Substitutions in an antibody Fv against a bacterial glutamine amidotransferase

A tyrosine on a strand of the target, a bacterial glutamine amidotransferase, is the landmark of this site: two heavy-chain loops of the starting antibody Fv converge on it. All the structures and binding outcomes described here come from computational prediction, and none has been measured.

Target sequence: MKTLIIDNYDSFTNNIAQYVYRVTNVSPVVVTNDYPFHKINLSEFNNIILSPGPGTPEKDEDFGICKRIIKEVNMPILGICLGHQGINHCFGGEVGKAPKPVHGYKELIVNSGDNLFKGLPNSFFAVRYHSLICTKLAPSLEATAYTQDGLIMAIAHKELPIYGVQFHPESIDSEFGVELIKNFIDISAEKSYRRPLHVRDFA

Starting design: VH: QVQLQESGPGLVKPSETLSLTCTVSGFSYKINFWHWVRQAPGKGLEWLGVIASNGTASYNTPFTSRLTISVDTSKNQFSLKLSSVTAADTAVYYCARLFLMAFDHWGQGTLVTVSS VL: EIVLTQSPDFQSVTPKEKVTITCRASQSIDSYLHWYQQKPDQSPKLLIKHASTLESGIPSRFSGSGSGTDFTLTINSLEAEDAATYYCQQSNSSPKTFGQGTKLEIK

A model of the two together, with the target as the first chain:
């Protein structure tokens, strides 16, 4: 399995790359979010991971090509923190200020037990580092993890292999980060995803 | 739209078990936190406890010995059992959803009277 | 357990007046305080979350302020339909607790 990582200029994108390498024995390709979309040879990849980053998914300068990837690319996608928020935003949901902003603290995450969380405990500790959160999910998305205070910590698309986590599985202080990445890679191996719907023939 | 509806007997004899069910509809999240809150006639609101869809529950301290909250995800239901009731347990019982730290959806409530 | 004390317990008010209800917490709860309106024979309705954020669909005459231990709900121009009991509620700590309520009646 070969992974494309879109780096939103996050200091720890390399931790994500290292976890992917540990799971797949294949080095992922990392490009920044301002890399020209048309230069990406999507056919060489099986899945895409969208990194954390500063700012908001509502600003193109903060999110770059991630927006186009979410809307147009027919491939399994995992969004982390900013990427998670961007998935919700691109499908028509709302992102806003977190009622309880967090800067590097562990918190108990209660999860659905399926997909990304298959084989993991029903709850575990993970690092949060964000001031924004999904405040309303798009109808096509569902929440798959929460804090005990009802803050959305993970999402899944109801039909497509598109997943997001608000917490940081790539942090050394998060429990089961490598296992969560492995679960995403396993999903990618089993799911097929077709070419972007917006491609048109000019006849 | 999310809807919560309480159901159960409106009259319970002292020393018996009060049993209520909340039916959830219009909700598509795989995980949520479902709460029970009660209000004695003419009194304020009292939080009883919570259950997550995965079965994890927590109770307000005065109720830990008498209260059980459970969930049946196949029926989109969660339930409350309060044992050894007295007249002090007469109240309107609400189920509610906690979202973004606040109770944003409430059932319409059901009155349970504890009387002989 | 965090105790929330509301003031006043009861107030008889005239339409179009400004109404202020206070809630004091027994210890700091940051901004994790919420306000609910309950009309007779109805369930509570969320008005304000996180001290000052107006819930969708709530009229702009309602506002909230405060942080720490002292919080205020304001109705800037009271309407007859605002006759109700108002509760504050904290979610800083378990157990979730409510204030004792403030009943507003129209003269």
């Amino acid at each position: 399995m070969k992974t494309l990582i879109i780096d939103n200029y996050d200091s720890f994108t390399n931790n994500i790359a290292q976890y992917v390498y540990r799971v797949t024995n294949v080095s992922p390709v990392v490009v920044t979010n301002d890399y020209p979309f048309h230069k990406i040879n999507l056919s060489e990849f099986n899945n895409i991971i969208l990194s954390p980053g500063p700012g908001t998914p509502e600003k193109d300068e903060d999110f770059g090509i991630c927006k186009r990837i979410i809307k147009e690319v027919n491939m399994p996608i995992l969004g982390i923190c900013l990427g998670h928020q961007g998935i919700n935003h691109c499908f028509g949901g709302e992102v806003g200020k977190a009622p309880k902003p967090v800067h590097g603290y562990k918190e108990l995450i209660v999860n659905s037990g399926d997909n990304l969380f298959k084989g993991l405990p029903n709850s575990f500790f993970a690092v949060r580092y964000h001031s924004l959160i999904c405040t309303k999910l798009a109808p096509s998305l569902e929440a798959t993890a929460y804090t005990q205070d009802g803050l959305i910590m993970a999402i899944a698309h109801k039909e497509l292999p598109i997943y997001g986590v608000q917490f940081h599985p790539e942090s050394i202080d998060s429990e089961f980060g490598v296992e969560l990445i492995k679960n995403f890679i396993d999903i990618s191996a089993e799911k097929s995803y077709r070419r972007p719907l917006h491609v048109r023939d000019f006849a | 739209q999310v809807q919560l509806q309480e159901s159960g007997p409106g009259l319970v004899k002292p020393s018996e078990t009060l049993s209520l069910t909340c039916t959830v509809s219009g909700f598509s999240y795989k995980i949520n936190f479902w709460h029970w809150v009660r209000q004695a006639p003419g009194k304020g609101l009292e939080w009883l406890g919570v259950i997550a869809s995965n079965g994890t529950a927590s109770y307000n301290t005065p109720f830990t010995s008498r209260l059980t909250i459970s969930v049946d995800t196949s029926k989109n239901q969660f339930s409350l059992k309060l044992s050894s009731v007295t007249a002090a347990d007469t109240a309107v019982y609400y189920c509610a959803r906690l979202f973004l730290m606040a109770f944003d959806h409430w059932g319409q409530g059901t009155l349970v009277t504890v009387s002989s | 357990e965090i105790v929330l004390t509301q003031s006043p317990d009861f107030q008889s008010v005239t339409p179009k007046e400004k109404v202020t209800i206070t809630c004091r917490a027994s210890q700091s709860i940051d901004s994790y305080l919420h306000w609910y309106q309950q009309k007779p024979d109805q369930s509570p309705k969320l008005l304000i979350k996180h001290a000052s954020t107006l819930e969708s669909g709530i009229p702009s005459r309602f506002s909230g302020s405060g942080s720490g231990t002292d919080f205020t709900l304001t109705i800037n121009s009271l309407e007859a339909e605002d006759a109700a009991t108002y509760y504050c509620q904290q979610s800083n700590s378990s157990p979730k607790t409510f204030g004792q309520g403030t009943k507003l009646e129209i003269k």

Numbering is sequential along each chain and follows no antibody scheme. Antibody residues are marked heavy or light, and all others belong to the target. The tyrosine is Y146, which CDR-H1 and CDR-H3 both touch. CDR-H1 also covers the strand residue V110, while CDR-H3 makes backbone hydrogen bonds to a loop at D149 and G150. Light K96 forms a salt bridge with D149, and light Y32 rests on another loop at P99 and K100. The starting design serves as the first lead.

1. Heavy A52V, in CDR-H2, is predicted to weaken binding greatly. The alanine only grazes target V110, and with valine the antibody has no reliable placement on the target. Valine adds two methyl groups close to the backbone, so a plausible reading is that the position lacks room for them. Alanine stays.

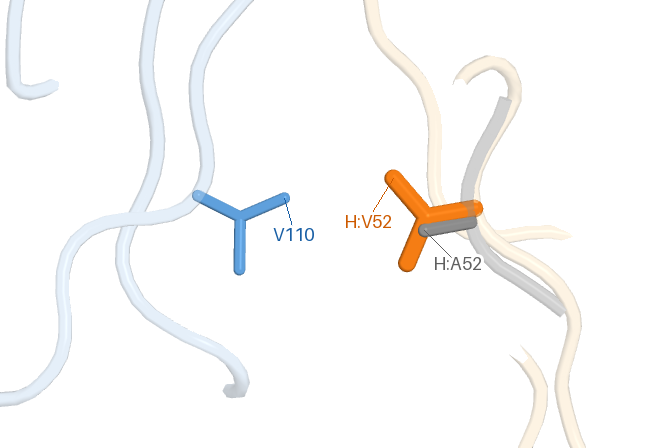
Heavy A52V beside target V110, with the old side chain in gray, the new one in orange and the target in blue. Each close-up shows one of several predicted models, with close polar atoms joined by dashes; some don't hold up in repeat predictions, and the text doesn't count them.

2. Heavy M101N, in CDR-H3, is computed to be strongly unfavorable. Methionine lies against target P99, K100 and D149, and its backbone hydrogen-bonds to that of D149. The variant yields no dependable complex and is dropped. Asparagine is shorter and polar, and probably cannot replace a flexible, nonpolar chain against a proline ring and the stem of a lysine.

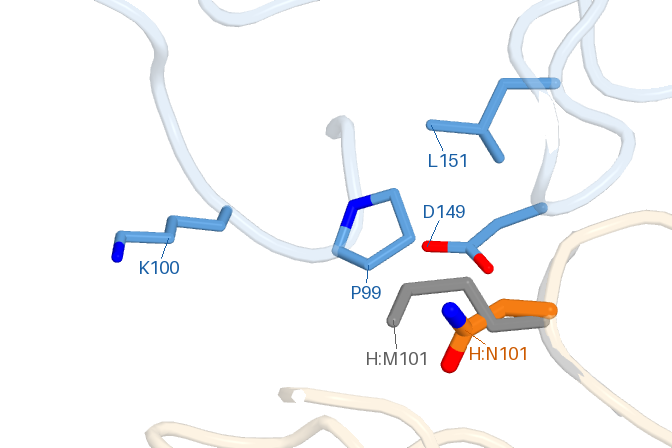
Heavy M101N with target P99, K100, D149 and L151.

3. For heavy F99Y, also in CDR-H3, the predicted effect is sharply negative. Phenylalanine nestles among target T135, Y146 and I152, whereas the position of the tyrosine variant is uncertain. The only chemical difference is a hydroxyl at the ring tip, which suggests that this largely nonpolar patch offers it either no space or no hydrogen-bond partner. The starting design remains the current lead.

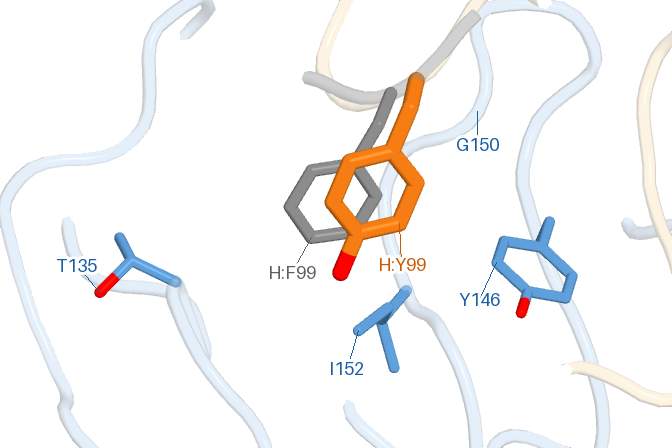
Heavy F99Y among target T135, Y146, G150 and I152.

4. Heavy N54D, in CDR-H2, is predicted to strengthen binding, and this variant becomes the current lead. Asparagine brushes target V110, N111 and N122; aspartate, similar in shape but charged, brushes N122 and S123. Elsewhere, heavy Y29 loses its packing on L137 and A143, and heavy K30 loses its backbone hydrogen bond to A143. These contacts do not explain the gain.

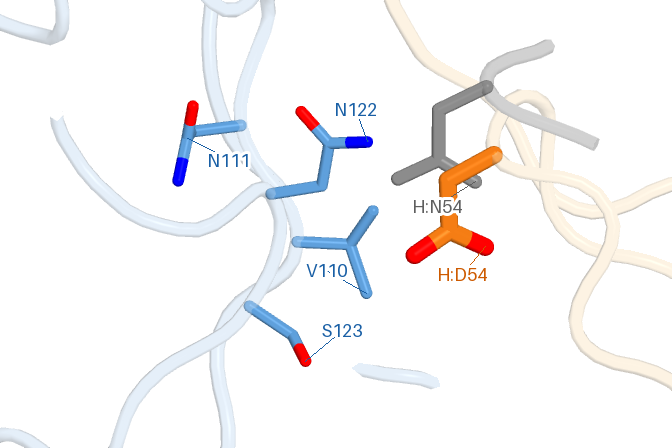
Heavy N54D near target V110, N111, N122 and S123.

5. The CDR-H3 pair heavy F99Y/L100D is predicted to be severely damaging. In the current lead, heavy F99 touches target Y146 and I152, while heavy L100 touches P99 and T135 and bonds backbone to backbone with G150. The variant cannot be placed with confidence and is set aside. Burying a charge where leucine sat could be costly, but heavy F99Y was already very damaging alone, so the aspartate's share is unknown.

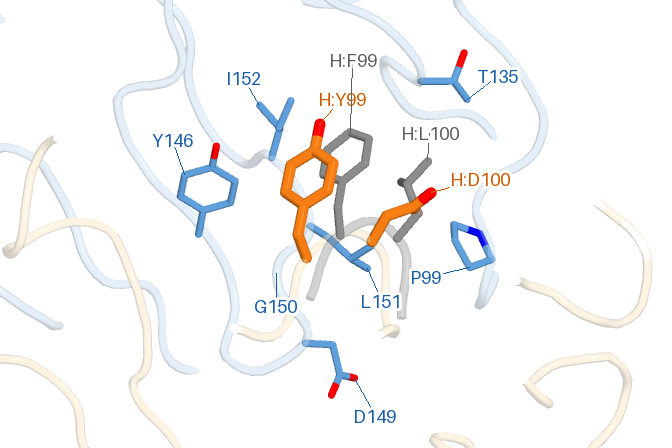
Heavy F99Y/L100D with target P99, T135, Y146 and the stretch from D149 to I152.

6. Heavy F99K is computed to be highly unfavorable. The substitution removes the ring that meets target Y146 and I152, and no trustworthy arrangement of the complex emerges. Lysine trades a flat, nonpolar face for a flexible chain with a charged tip. Together with the tyrosine result, this suggests that the patch resists polar groups, and phenylalanine is kept.

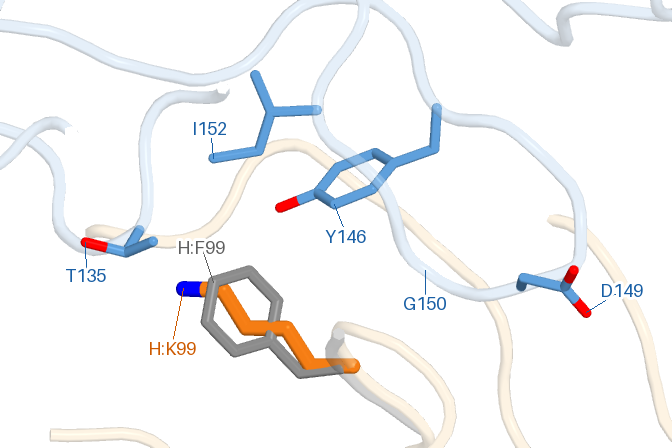
Heavy F99K, laid onto the earlier design's pose, with target T135, Y146, D149, G150 and I152.

7. A large loss of binding is predicted for heavy D54V. Aspartate makes only glancing contact with target N122 and S123, yet the valine variant has no convincing docked position. Both neighbors are polar, and valine's side chain cannot hydrogen-bond to them; its branching might also disturb the shape of CDR-H2. Aspartate stays, a reminder that a sparsely contacting residue is not always free to change.

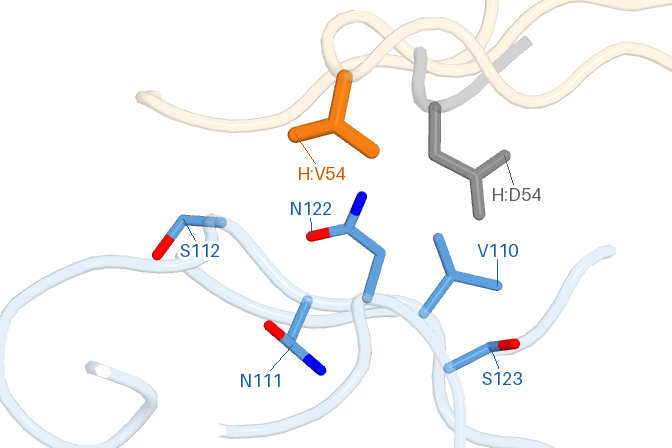
Heavy D54V near target V110, N111, S112, N122 and S123.

8. Heavy M101P has a strongly negative predicted effect and is not carried forward. Methionine covers target P99, K100 and D149 and shares a backbone hydrogen bond with D149, while the variant's contacts are too uncertain to read. Proline has no amide hydrogen to donate and constrains the loop. Like asparagine, it also lacks methionine's reach, which may be the problem common to both.

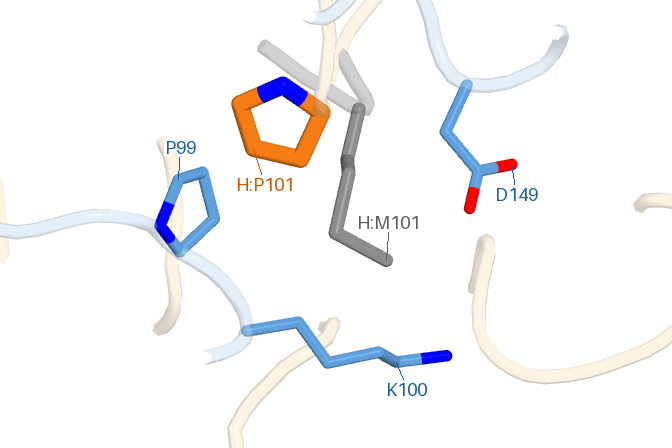
Heavy M101P, laid onto the earlier design's pose, with target P99, K100 and D149.

9. Heavy F33W, in CDR-H1, is predicted to be advantageous and joins heavy N54D in the current lead. Phenylalanine sits against target V110, T147 and Q148. Tryptophan keeps those contacts, extends to L108 and hydrogen-bonds to the backbone of T147. Its larger ring system, which carries an NH donor, seems well suited to a surface that mixes nonpolar side chains with accessible backbone. Nearby, heavy V50 now meets Q148 and heavy S53 gains a hydrogen bond to N122, which may also contribute.

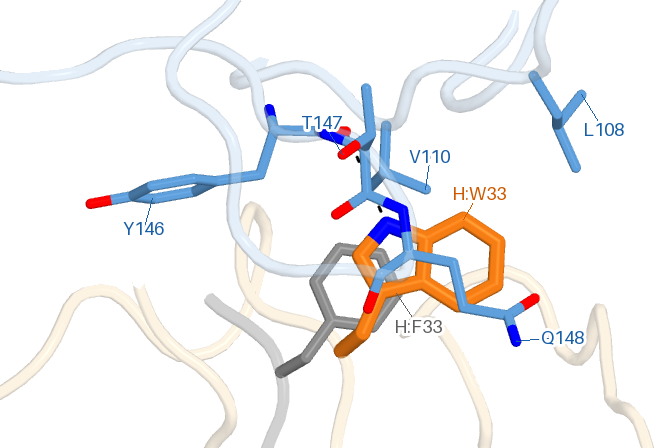
Heavy F33W with target L108, V110, Y146, T147 and Q148.

10. Heavy S53H, in CDR-H2, is predicted to weaken binding. Serine hydrogen-bonds to target N122, whereas histidine merely leans on it. In CDR-H1, heavy K30 also loses its packing on S112, as does heavy N32 on Y146. The bulkier ring appears to cost a polar interaction and unsettle the neighboring loop, so serine is retained.

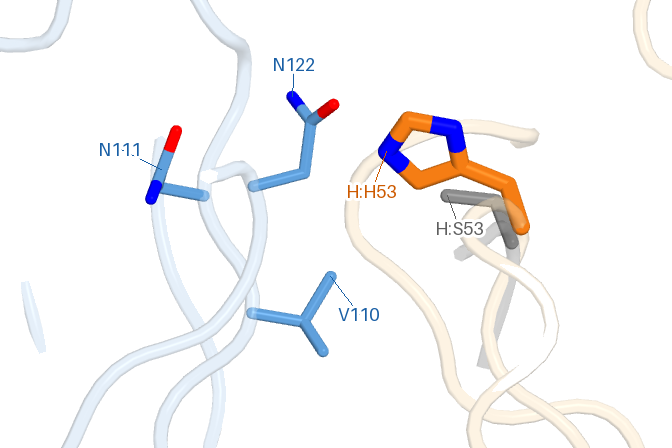
Heavy S53H beside target V110, N111 and N122.

11. Heavy H35T/V50I, spanning CDR-H1 and CDR-H2, is computed to be very unfavorable. Both original residues meet target Q148, the histidine faintly and the valine more fully, and the variant gives no reliable binding geometry. Shrinking one side chain while enlarging the other may spoil the fit around this glutamine, but neither substitution can be blamed individually. The current lead stands.

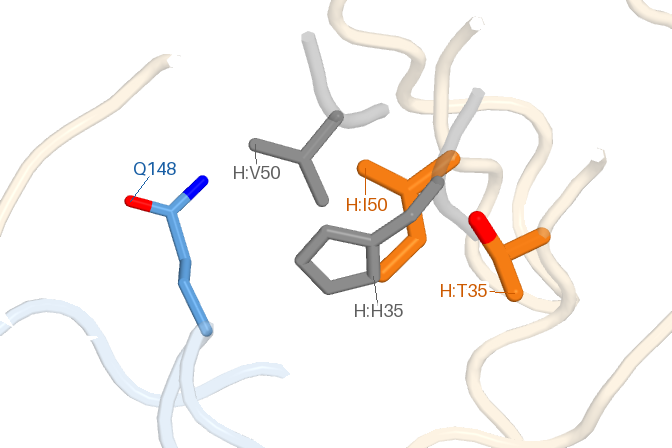
Heavy H35T/V50I around target Q148.

12. Light S93F, in CDR-L3, is predicted to be tolerated, with no clear gain or loss. Serine just reaches target K100, and phenylalanine finds no lasting contact with the target. The neighboring light N92 picks up a hydrogen bond to K100, without evident benefit overall. The substitution is not adopted.

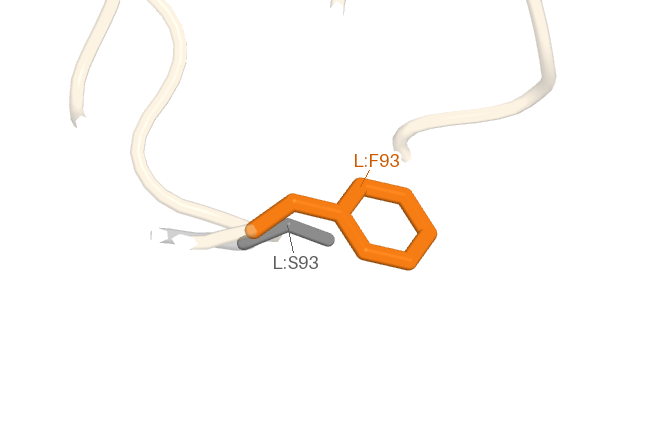
Light S93F, with no target residue close enough to be drawn.

13. With light S93W, predicted binding is essentially unchanged. Tryptophan likewise gives up serine's faint touch on target K100 and forms no steady contact of its own. Two neutral aromatic substitutions suggest that this position lies at the rim, where extra bulk has nothing to rest against. Serine remains.

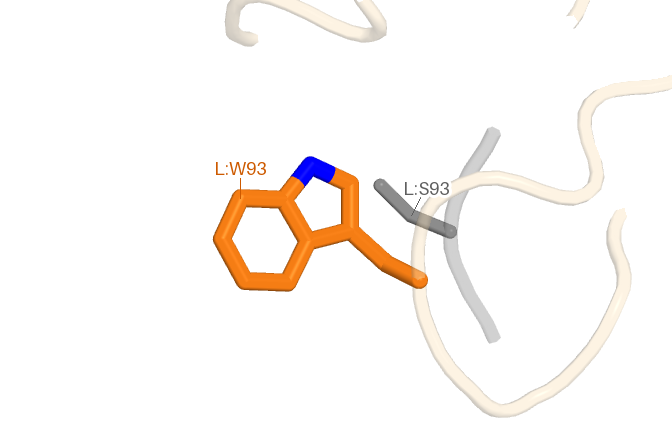
Light S93W, with no target residue within drawing range.

14. The predicted effect of light N92G, also in CDR-L3, is neutral. Asparagine takes part in a backbone hydrogen bond with target K100, while glycine has no persistent target contact. That bond apparently adds little, perhaps because water can readily replace it at the edge of the interface. The current lead is unchanged.

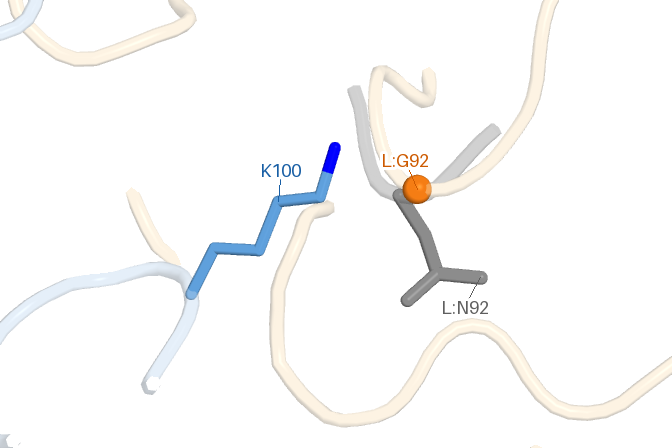
Light N92G beside target K100.

15. Heavy D54S/light K96Y is computed to be unfavorable, and neither substitution is kept. In CDR-H2, aspartate by now rests against target N122 and hydrogen-bonds to S123; serine preserves both interactions and adds a backbone hydrogen bond with N122. In CDR-L3, tyrosine replaces lysine's salt bridge to D149 with a hydrogen bond. Losing the charge pair is a plausible cause, but no variant separates the two changes.

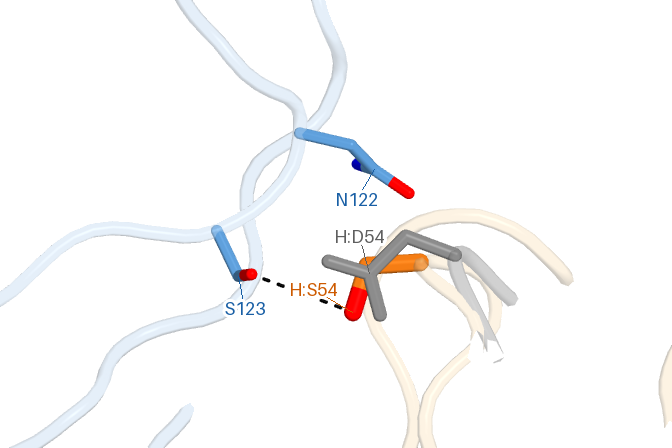
Heavy D54S with target N122 and S123.

16. Heavy I31V/L98I is computed to be favorable and is taken into the current lead. In CDR-H1, the smaller valine keeps isoleucine's contacts with target N111, S112, T144 and Y146, and exchanges A143 for A145. In CDR-H3, isoleucine lies against D149 just as leucine did. Both substitutions preserve nonpolar character and may refine the fit, but the contacts offer no clear explanation, and the credit belongs to the pair.

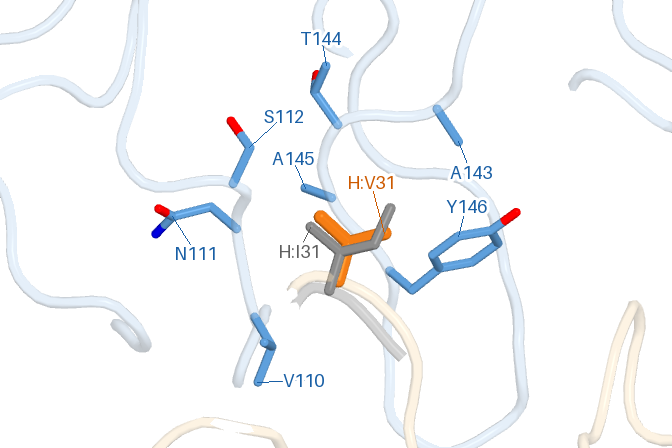
Heavy I31V with target V110, N111, S112 and the strand from A143 to Y146.

The best design overall is variant 16, which carries heavy I31V/F33W/N54D/L98I and an unchanged light chain. It is computed to be far more favorable than the starting design, and its interface is predicted with confidence.

Final design: VH: QVQLQESGPGLVKPSETLSLTCTVSGFSYKVNWWHWVRQAPGKGLEWLGVIASDGTASYNTPFTSRLTISVDTSKNQFSLKLSSVTAADTAVYYCARIFLMAFDHWGQGTLVTVSS VL: EIVLTQSPDFQSVTPKEKVTITCRASQSIDSYLHWYQQKPDQSPKLLIKHASTLESGIPSRFSGSGSGTDFTLTINSLEAEDAATYYCQQSNSSPKTFGQGTKLEIK

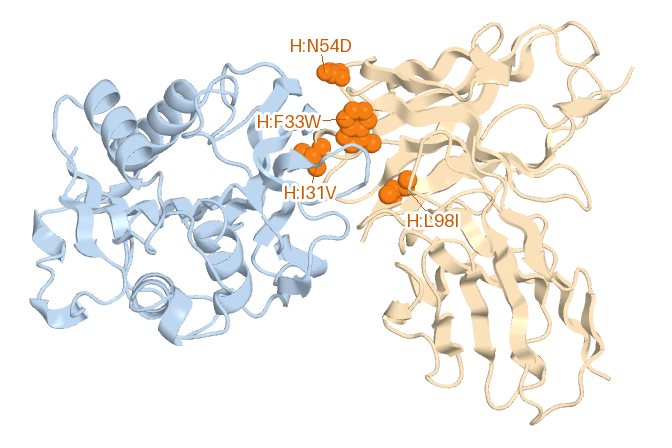
The whole final complex, with the target in pale blue, the antibody in pale orange and the side chains that differ from the start as orange spheres.

The predictions favor a binder whose heavy chain covers the target from Y146 to I152, together with the nearby strand at V110. Heavy position 33 does better with tryptophan, which reaches L108 and hydrogen-bonds to the backbone of Y146 and T147. Heavy 99 favors phenylalanine against Y146 and I152, and heavy 101 favors a long, nonpolar methionine over P99 and K100. Heavy L100 and M101 also pair their backbones with G150 and D149, while valine at heavy 31 and isoleucine at heavy 98 are favored in combination.

Around this core, the predictions prefer a small alanine at heavy 52 against V110, serine at heavy 53 to bond with N122, and aspartate at heavy 54 beside N122 and S123. Paired substitutions give more tentative support for keeping heavy H35 and V50 near Q148, and light K96 opposite D149. The changes to avoid are polar or charged groups at heavy 99, a short polar residue or proline at heavy 101, added bulk at heavy 52 or 53, and a branched nonpolar residue at heavy 54. Light 92 and 93 accept the substitutions tried, but offer no predicted gain.